Student: The target is a pyridoxamine 5'-phosphate oxidase putative domain-containing protein from a Deltaproteobacteria bacterium: MQDEVEAYLGLHRSMVLSYEFEGEVRAATTCYALADRLTVYFFVFRDSEKHRAIVARAQISVVVDDGFQIPMHGVELLGNASIVAGEEAQVGQHLLTQRFPQLADVWNDNRLLIAKVAPERIRVIDWTQGFGHSRHAAVTKPI

The starting binder is a nanobody: QVQLQESGGGLVQPGGSLRLSCAASGTTNGFVLAGWYRQAPGKERELVASITDDDYIKYAESVEGRFTISRDNVKNTLYLQMNSLKPEDTAMYYCRDLLYNSWGQGTQVTVSS

How does it sit?

Tutor: The structures are computer models, and every effect on binding is predicted from them, not measured. Numbering is sequential along each chain, not by antibody convention.

In the binder's CDR2, T52 and Y56 lie against target F45, and Y56 hydrogen-bonds to target D109 and R111. Binder D53 and D54 form salt bridges with target K50, as binder K58 does with target D109. In CDR1, V32 meets target T29 and L33 meets target L103. In CDR3, R96 and N101 touch target Q102, while L98 and L99 reach target L103 and C31 respectively. Framework residues Y37 and L47 contact target D105.

Student: What does the binder change D53N do?

Tutor: It gives a predicted gain and becomes the current lead. The salt bridge to target K50 becomes a hydrogen bond, and the asparagine also bonds to the backbone of target T29. An amide can donate hydrogen bonds as well as accept them, which may suit this spot. Elsewhere, the backbone of binder L99 bonds to target Q102, while binder L33 eases off target L103.

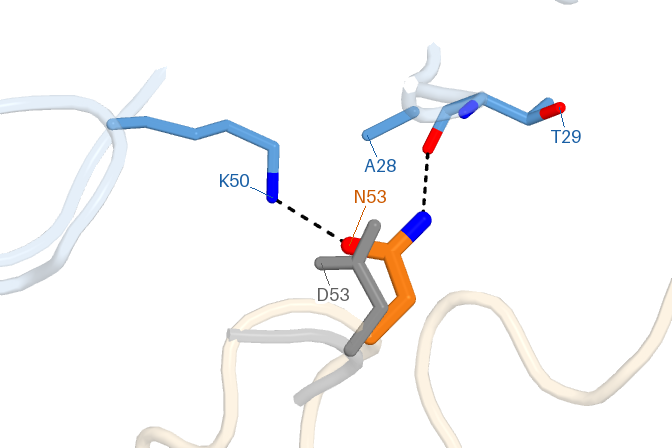
D53N beside target A28, T29 and K50, with the old side chain gray, the new one orange and target residues blue. In every panel, a dashed line is a polar contact in that particular model; the description keeps to bonds found in a majority of the models.

Student: And adding L98M in CDR3?

Tutor: The modelled interface improves, so the current lead now carries D53N + L98M. Leucine rests against target L103 and bonds through its backbone to target Q102, whereas methionine only grazes them and target D105. Binder L99 gains contact with target F100, but the contacts do not clearly explain the gain.

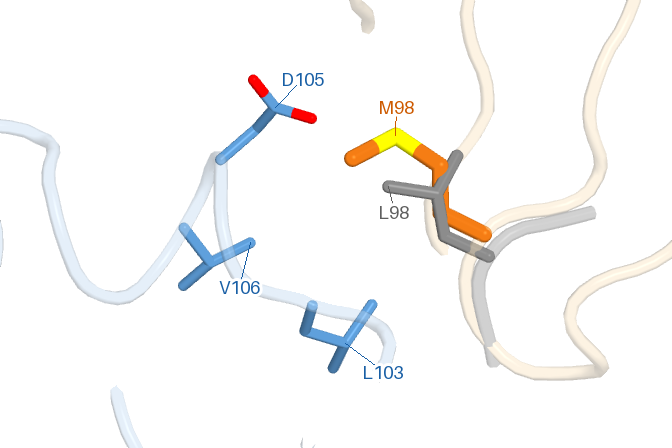
L98M near target L103, D105 and V106.

Student: What about Y56K + I57D in CDR2?

Tutor: That ranks far worse. In the current lead, Y56 lies against target F45, S48 and R111 and hydrogen-bonds to that arginine, which binder I57 only brushes. The variant cannot be placed reliably. Losing the ring is a plausible cause, but this step cannot separate the two changes.

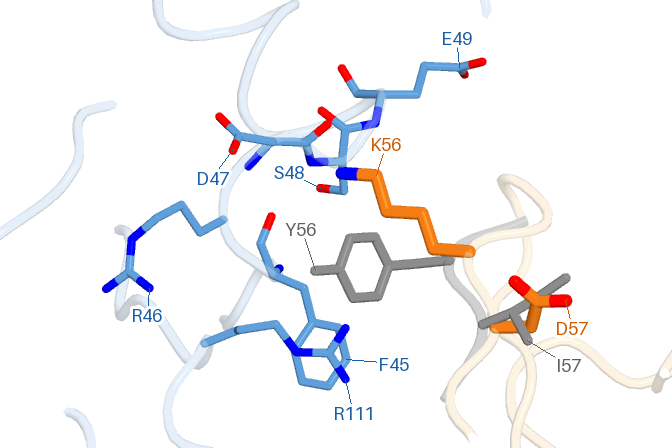
Y56K + I57D laid onto the earlier pose, near target F45, S48 and R111.

Student: How does L33M fare in CDR1?

Tutor: It ranks about the same, so leucine stays. Leucine skims target L103 and V106, while methionine settles against target F45 and V106. Closer hydrophobic contact here brings no clear predicted benefit.

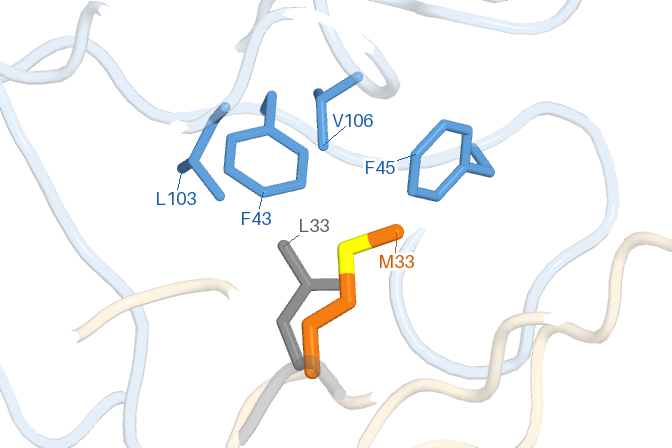
L33M among target F43, F45, L103 and V106.

Student: What happens with T52E?

Tutor: There is a large predicted loss. Threonine's contact with target F45 gives way to a salt bridge with target K50, and binder N53 and D54 lose hydrogen bonds to that lysine. Binder D55 gains contacts with target S48 and E49, yet the added acid probably disturbs a better arrangement.

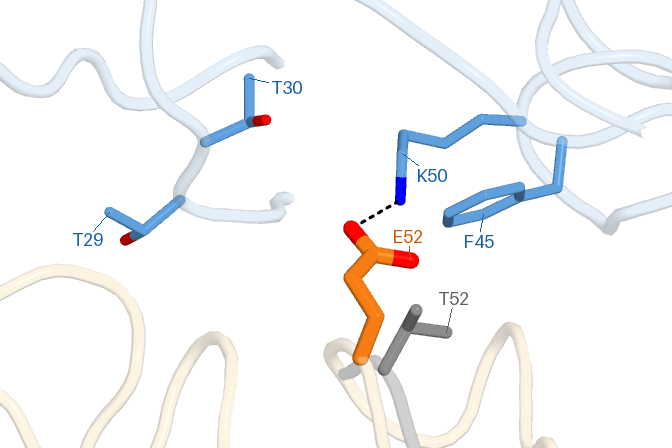
T52E with target T29, T30, F45 and K50.

Student: And Y56E?

Tutor: It is predicted to bind much more weakly. Glutamate still touches target F45 and forms a salt bridge with target R111, but contact with target S48 goes, and binder D54 loses contacts with target E49 and K50. Charge pairing apparently cannot replace the broad aromatic face.

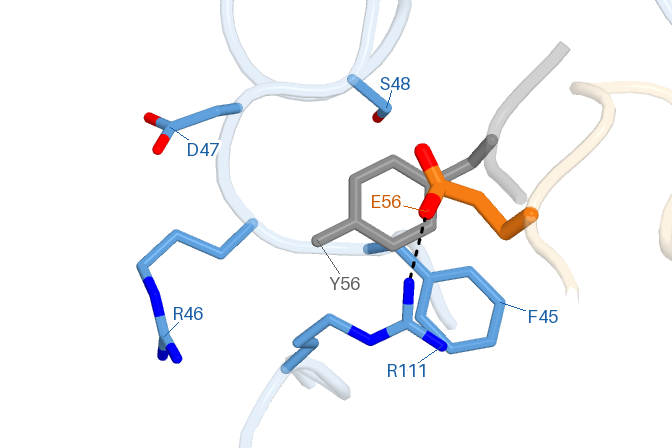
Y56E beside target F45, S48 and R111.

Student: What does D54E do?

Tutor: The modelled interface deteriorates sharply. Both acids form a salt bridge with target K50, but glutamate loses the hydrogen bond to its backbone and brings negative charge close to target E49. Binder N53 also loses its bond to the lysine. The extra methylene seems to misplace the carboxylate.

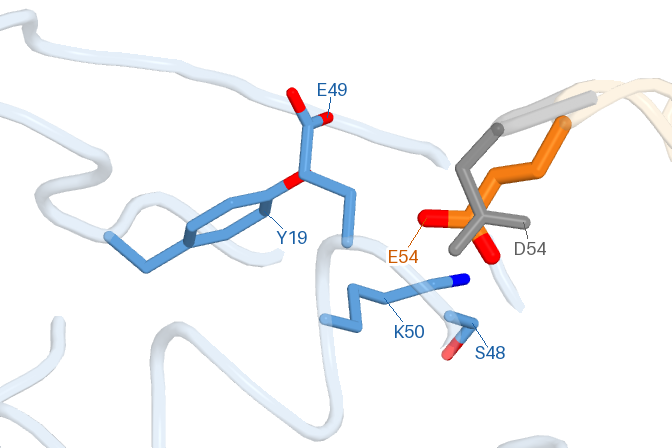
D54E near target Y19, S48, E49 and K50.

Student: How about Y56L?

Tutor: It ranks far worse, with no dependable pose to inspect. Leucine is hydrophobic but has neither a flat ring to lay against target F45 nor a hydroxyl to offer target R111. This suggests that hydrophobicity alone is insufficient here.

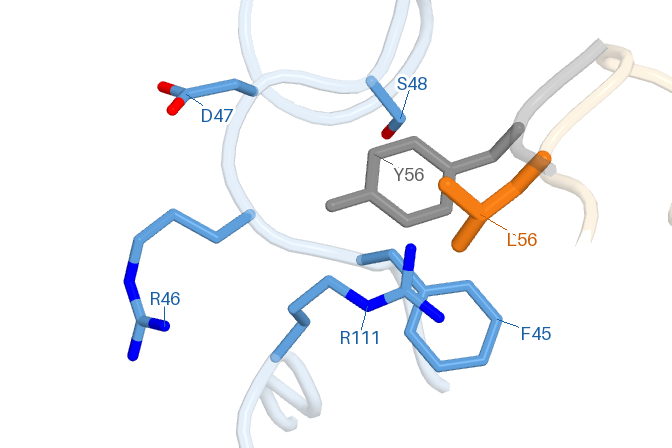
Y56L with target F45, S48 and R111.

Student: And D54N?

Tutor: The predicted loss is large, and the binder's placement becomes uncertain. Asparagine is about the size of aspartate but cannot make its salt bridge with target K50. Taken with D54E, this suggests that the position needs both negative charge and short reach.

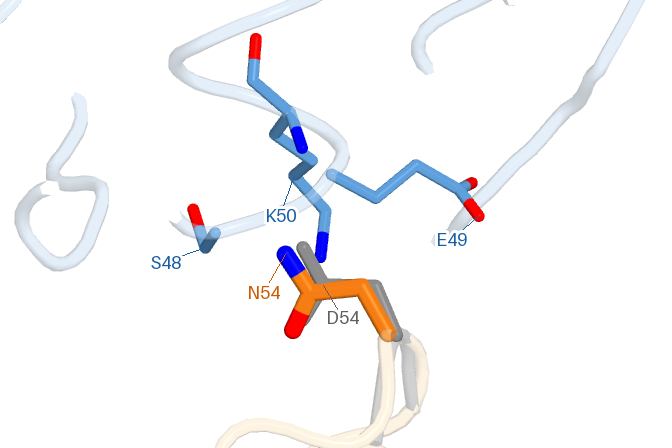
D54N laid onto the earlier pose, beside target S48, E49 and K50.

Student: What comes of N53T?

Tutor: Binding is predicted to be much weaker. Threonine touches target T30 but lacks asparagine's hydrogen bonds to target K50 and the T29 backbone. Binder T52 also leaves target F45, and binder L47 leaves target D105. Branching close to the backbone may fit this loop poorly.

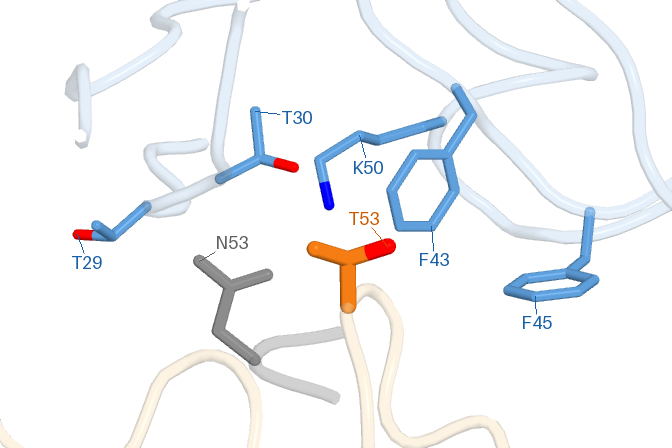
N53T near target T29, T30 and K50, with the old binder laid onto the new pose.

Student: What about R96Y in CDR3?

Tutor: It ranks worse. In the current lead, arginine hydrogen-bonds to the backbone of target Q102 and forms a salt bridge with target D105. Tyrosine simply leans on target Q102. Binder K58 gains bonds to target D105 and N108, but these apparently do not offset the missing arginine and the bonds that CDR2 loses to target K50.

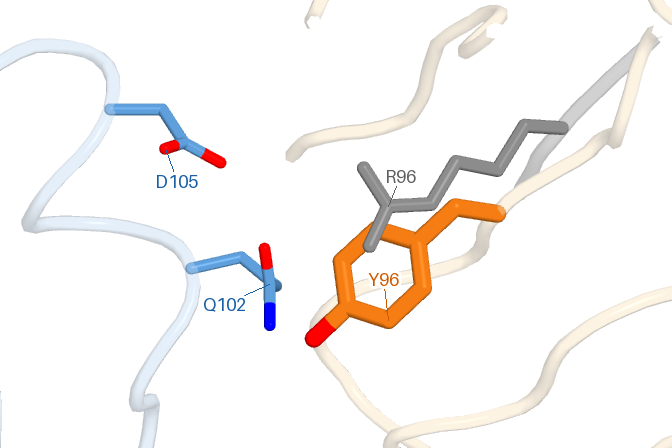
R96Y beside target Q102 and D105.

Student: And L33H + R96W?

Tutor: The modelled interface deteriorates greatly, and no trustworthy pose emerges. Histidine puts a polar group where leucine skims target L103 and V106, and tryptophan cannot reproduce arginine's salt bridge to target D105. Either change, or both, could be responsible.

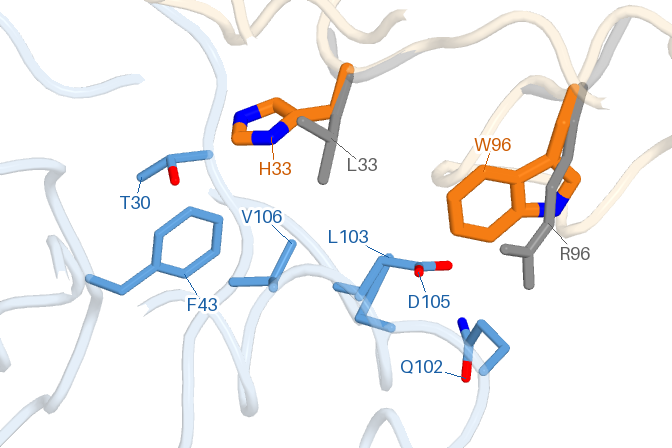
L33H + R96W laid onto the earlier pose, near target Q102, L103, D105 and V106.

Student: How does V32S + N53D fare?

Tutor: It is predicted to bind more tightly and becomes the current lead, keeping M98. Where valine rests against target T29, serine hydrogen-bonds to that residue's backbone. Binder position 53 returns to aspartate and regains its salt bridge with target K50. Binder Y56 also meets target D109, though binder L99 loses contacts with target F100 and Q102.

Serine may take over the backbone bond from asparagine, freeing position 53 to pair with the lysine. That would fit the earlier gain from D53N, but serine is never tested alone, so the credit belongs to the pair.

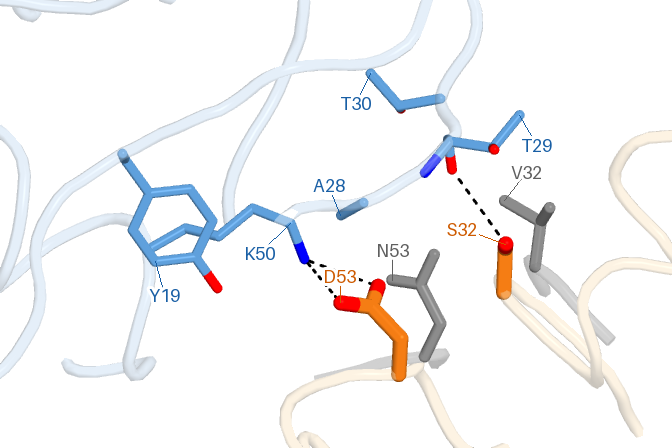
V32S + N53D with target A28, T29, T30 and K50.

Student: What does Y56E do in this background?

Tutor: It again brings a large predicted loss. Tyrosine contacts target F45, D109 and R111, hydrogen-bonding to the last two. Glutamate touches target F45 and S48 and pairs with target R111, but loses target D109. A neutral hydroxyl can bond with both an acid and a base, which probably suits this site better than a carboxylate.

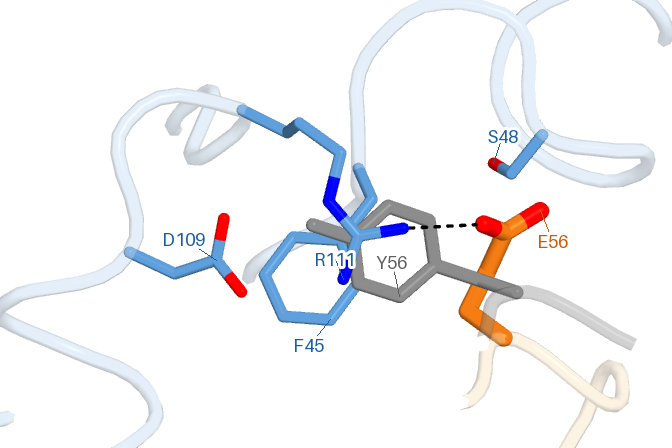
Y56E among target F45, S48, D109 and R111.

Student: And D54E on the current lead?

Tutor: It ranks far worse here too. Glutamate keeps the salt bridge to target K50 and the bonds to the target backbone at E49 and K50, but loses the hydrogen bond to target S48. Binder Y56 also loses target D109. Both D54E steps put like charge near target E49, so repulsion is a plausible shared cause.

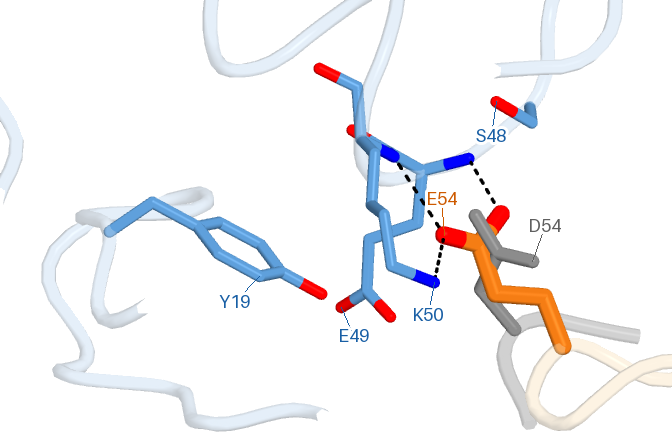
D54E beside target Y19, S48, E49 and K50.

Student: What about D53Y?

Tutor: It is predicted to bind far more weakly, and its pose is unresolved. Tyrosine gives up the salt bridge to target K50 and adds considerable bulk. Since neutral asparagine serves well here, size or shape is a likelier cause than lost charge alone.

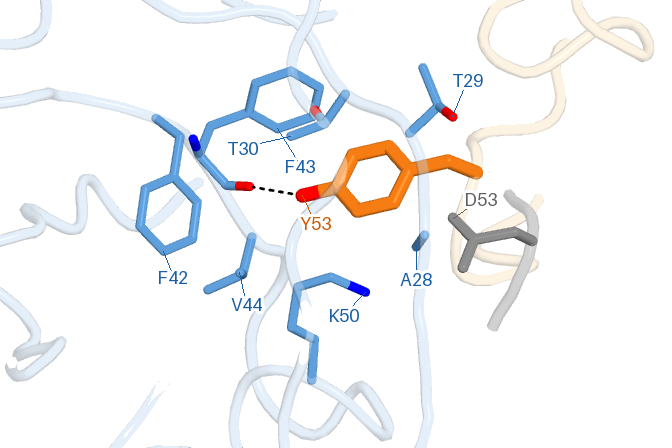
D53Y near target T29, T30, F43 and K50.

Student: What happens with R96S + N101D?

Tutor: The modelled interface deteriorates severely, and the pose shifts. Serine hydrogen-bonds to target Q102 in place of arginine's bond to its backbone, while aspartate only brushes target R13 and the glutamine that asparagine rests against. Over in CDR2, D54 loses its bonds to the target backbone at E49 and K50. Neither change can be blamed alone.

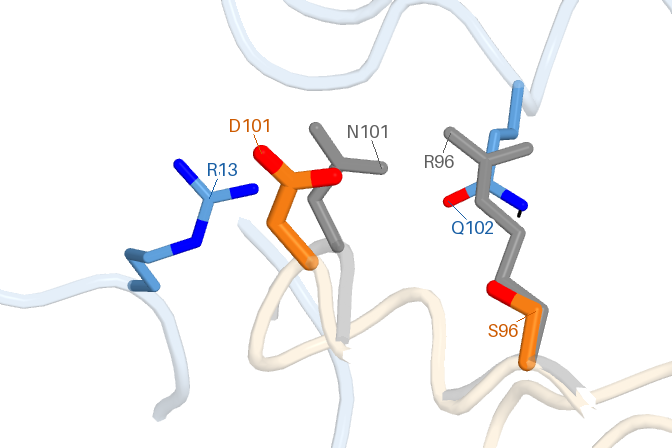
R96S + N101D near target R13 and Q102, with the old binder laid onto the new pose.

Student: And N101V?

Tutor: That is a large predicted loss. Valine lies against target Q102 as asparagine does, so the local contacts do not explain it. The effect may be indirect, since binder S32 loses its bond to target T29 and binder D54 loses bonds to target S48 and E49.

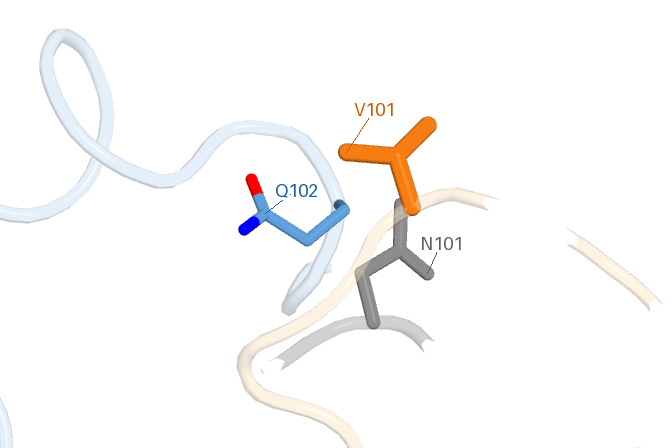
N101V beside target Q102.

Student: Which design comes out best overall?

Tutor: The current lead, which ranks far better than the start and has a confidently modelled interface. With position 53 back at aspartate, it differs only by V32S + L98M: QVQLQESGGGLVQPGGSLRLSCAASGTTNGFSLAGWYRQAPGKERELVASITDDDYIKYAESVEGRFTISRDNVKNTLYLQMNSLKPEDTAMYYCRDMLYNSWGQGTQVTVSS

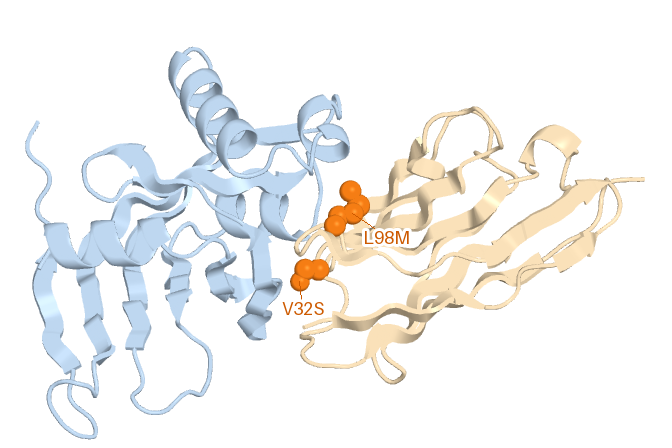
The whole final complex, with the target pale blue, the binder pale orange and the side chains of V32S + L98M as orange spheres.

Student: So what does this target want from a binder?

Tutor: The predictions favor an interface carried by CDR2. Binder position 54 needs a short acid for target S48, E49 and K50, and position 56 a tyrosine for target F45, D109 and R111. Threonine suits position 52, against target F45. Position 53 takes aspartate or asparagine, and the best combination has aspartate facing target K50 while binder S32 bonds to the backbone of target T29.

In CDR3, they favor R96 and N101 around target Q102, and methionine at 98, though its contacts are slight. Binder position 33 tolerates leucine or methionine.

On the binder, they argue against lengthening or neutralizing D54, swapping Y56 for an acid or leucine, and placing glutamate at 52, threonine or tyrosine at 53, an aromatic ring at 96 or valine at 101. A new salt bridge is not expected to help when it costs well-placed packing and hydrogen bonds.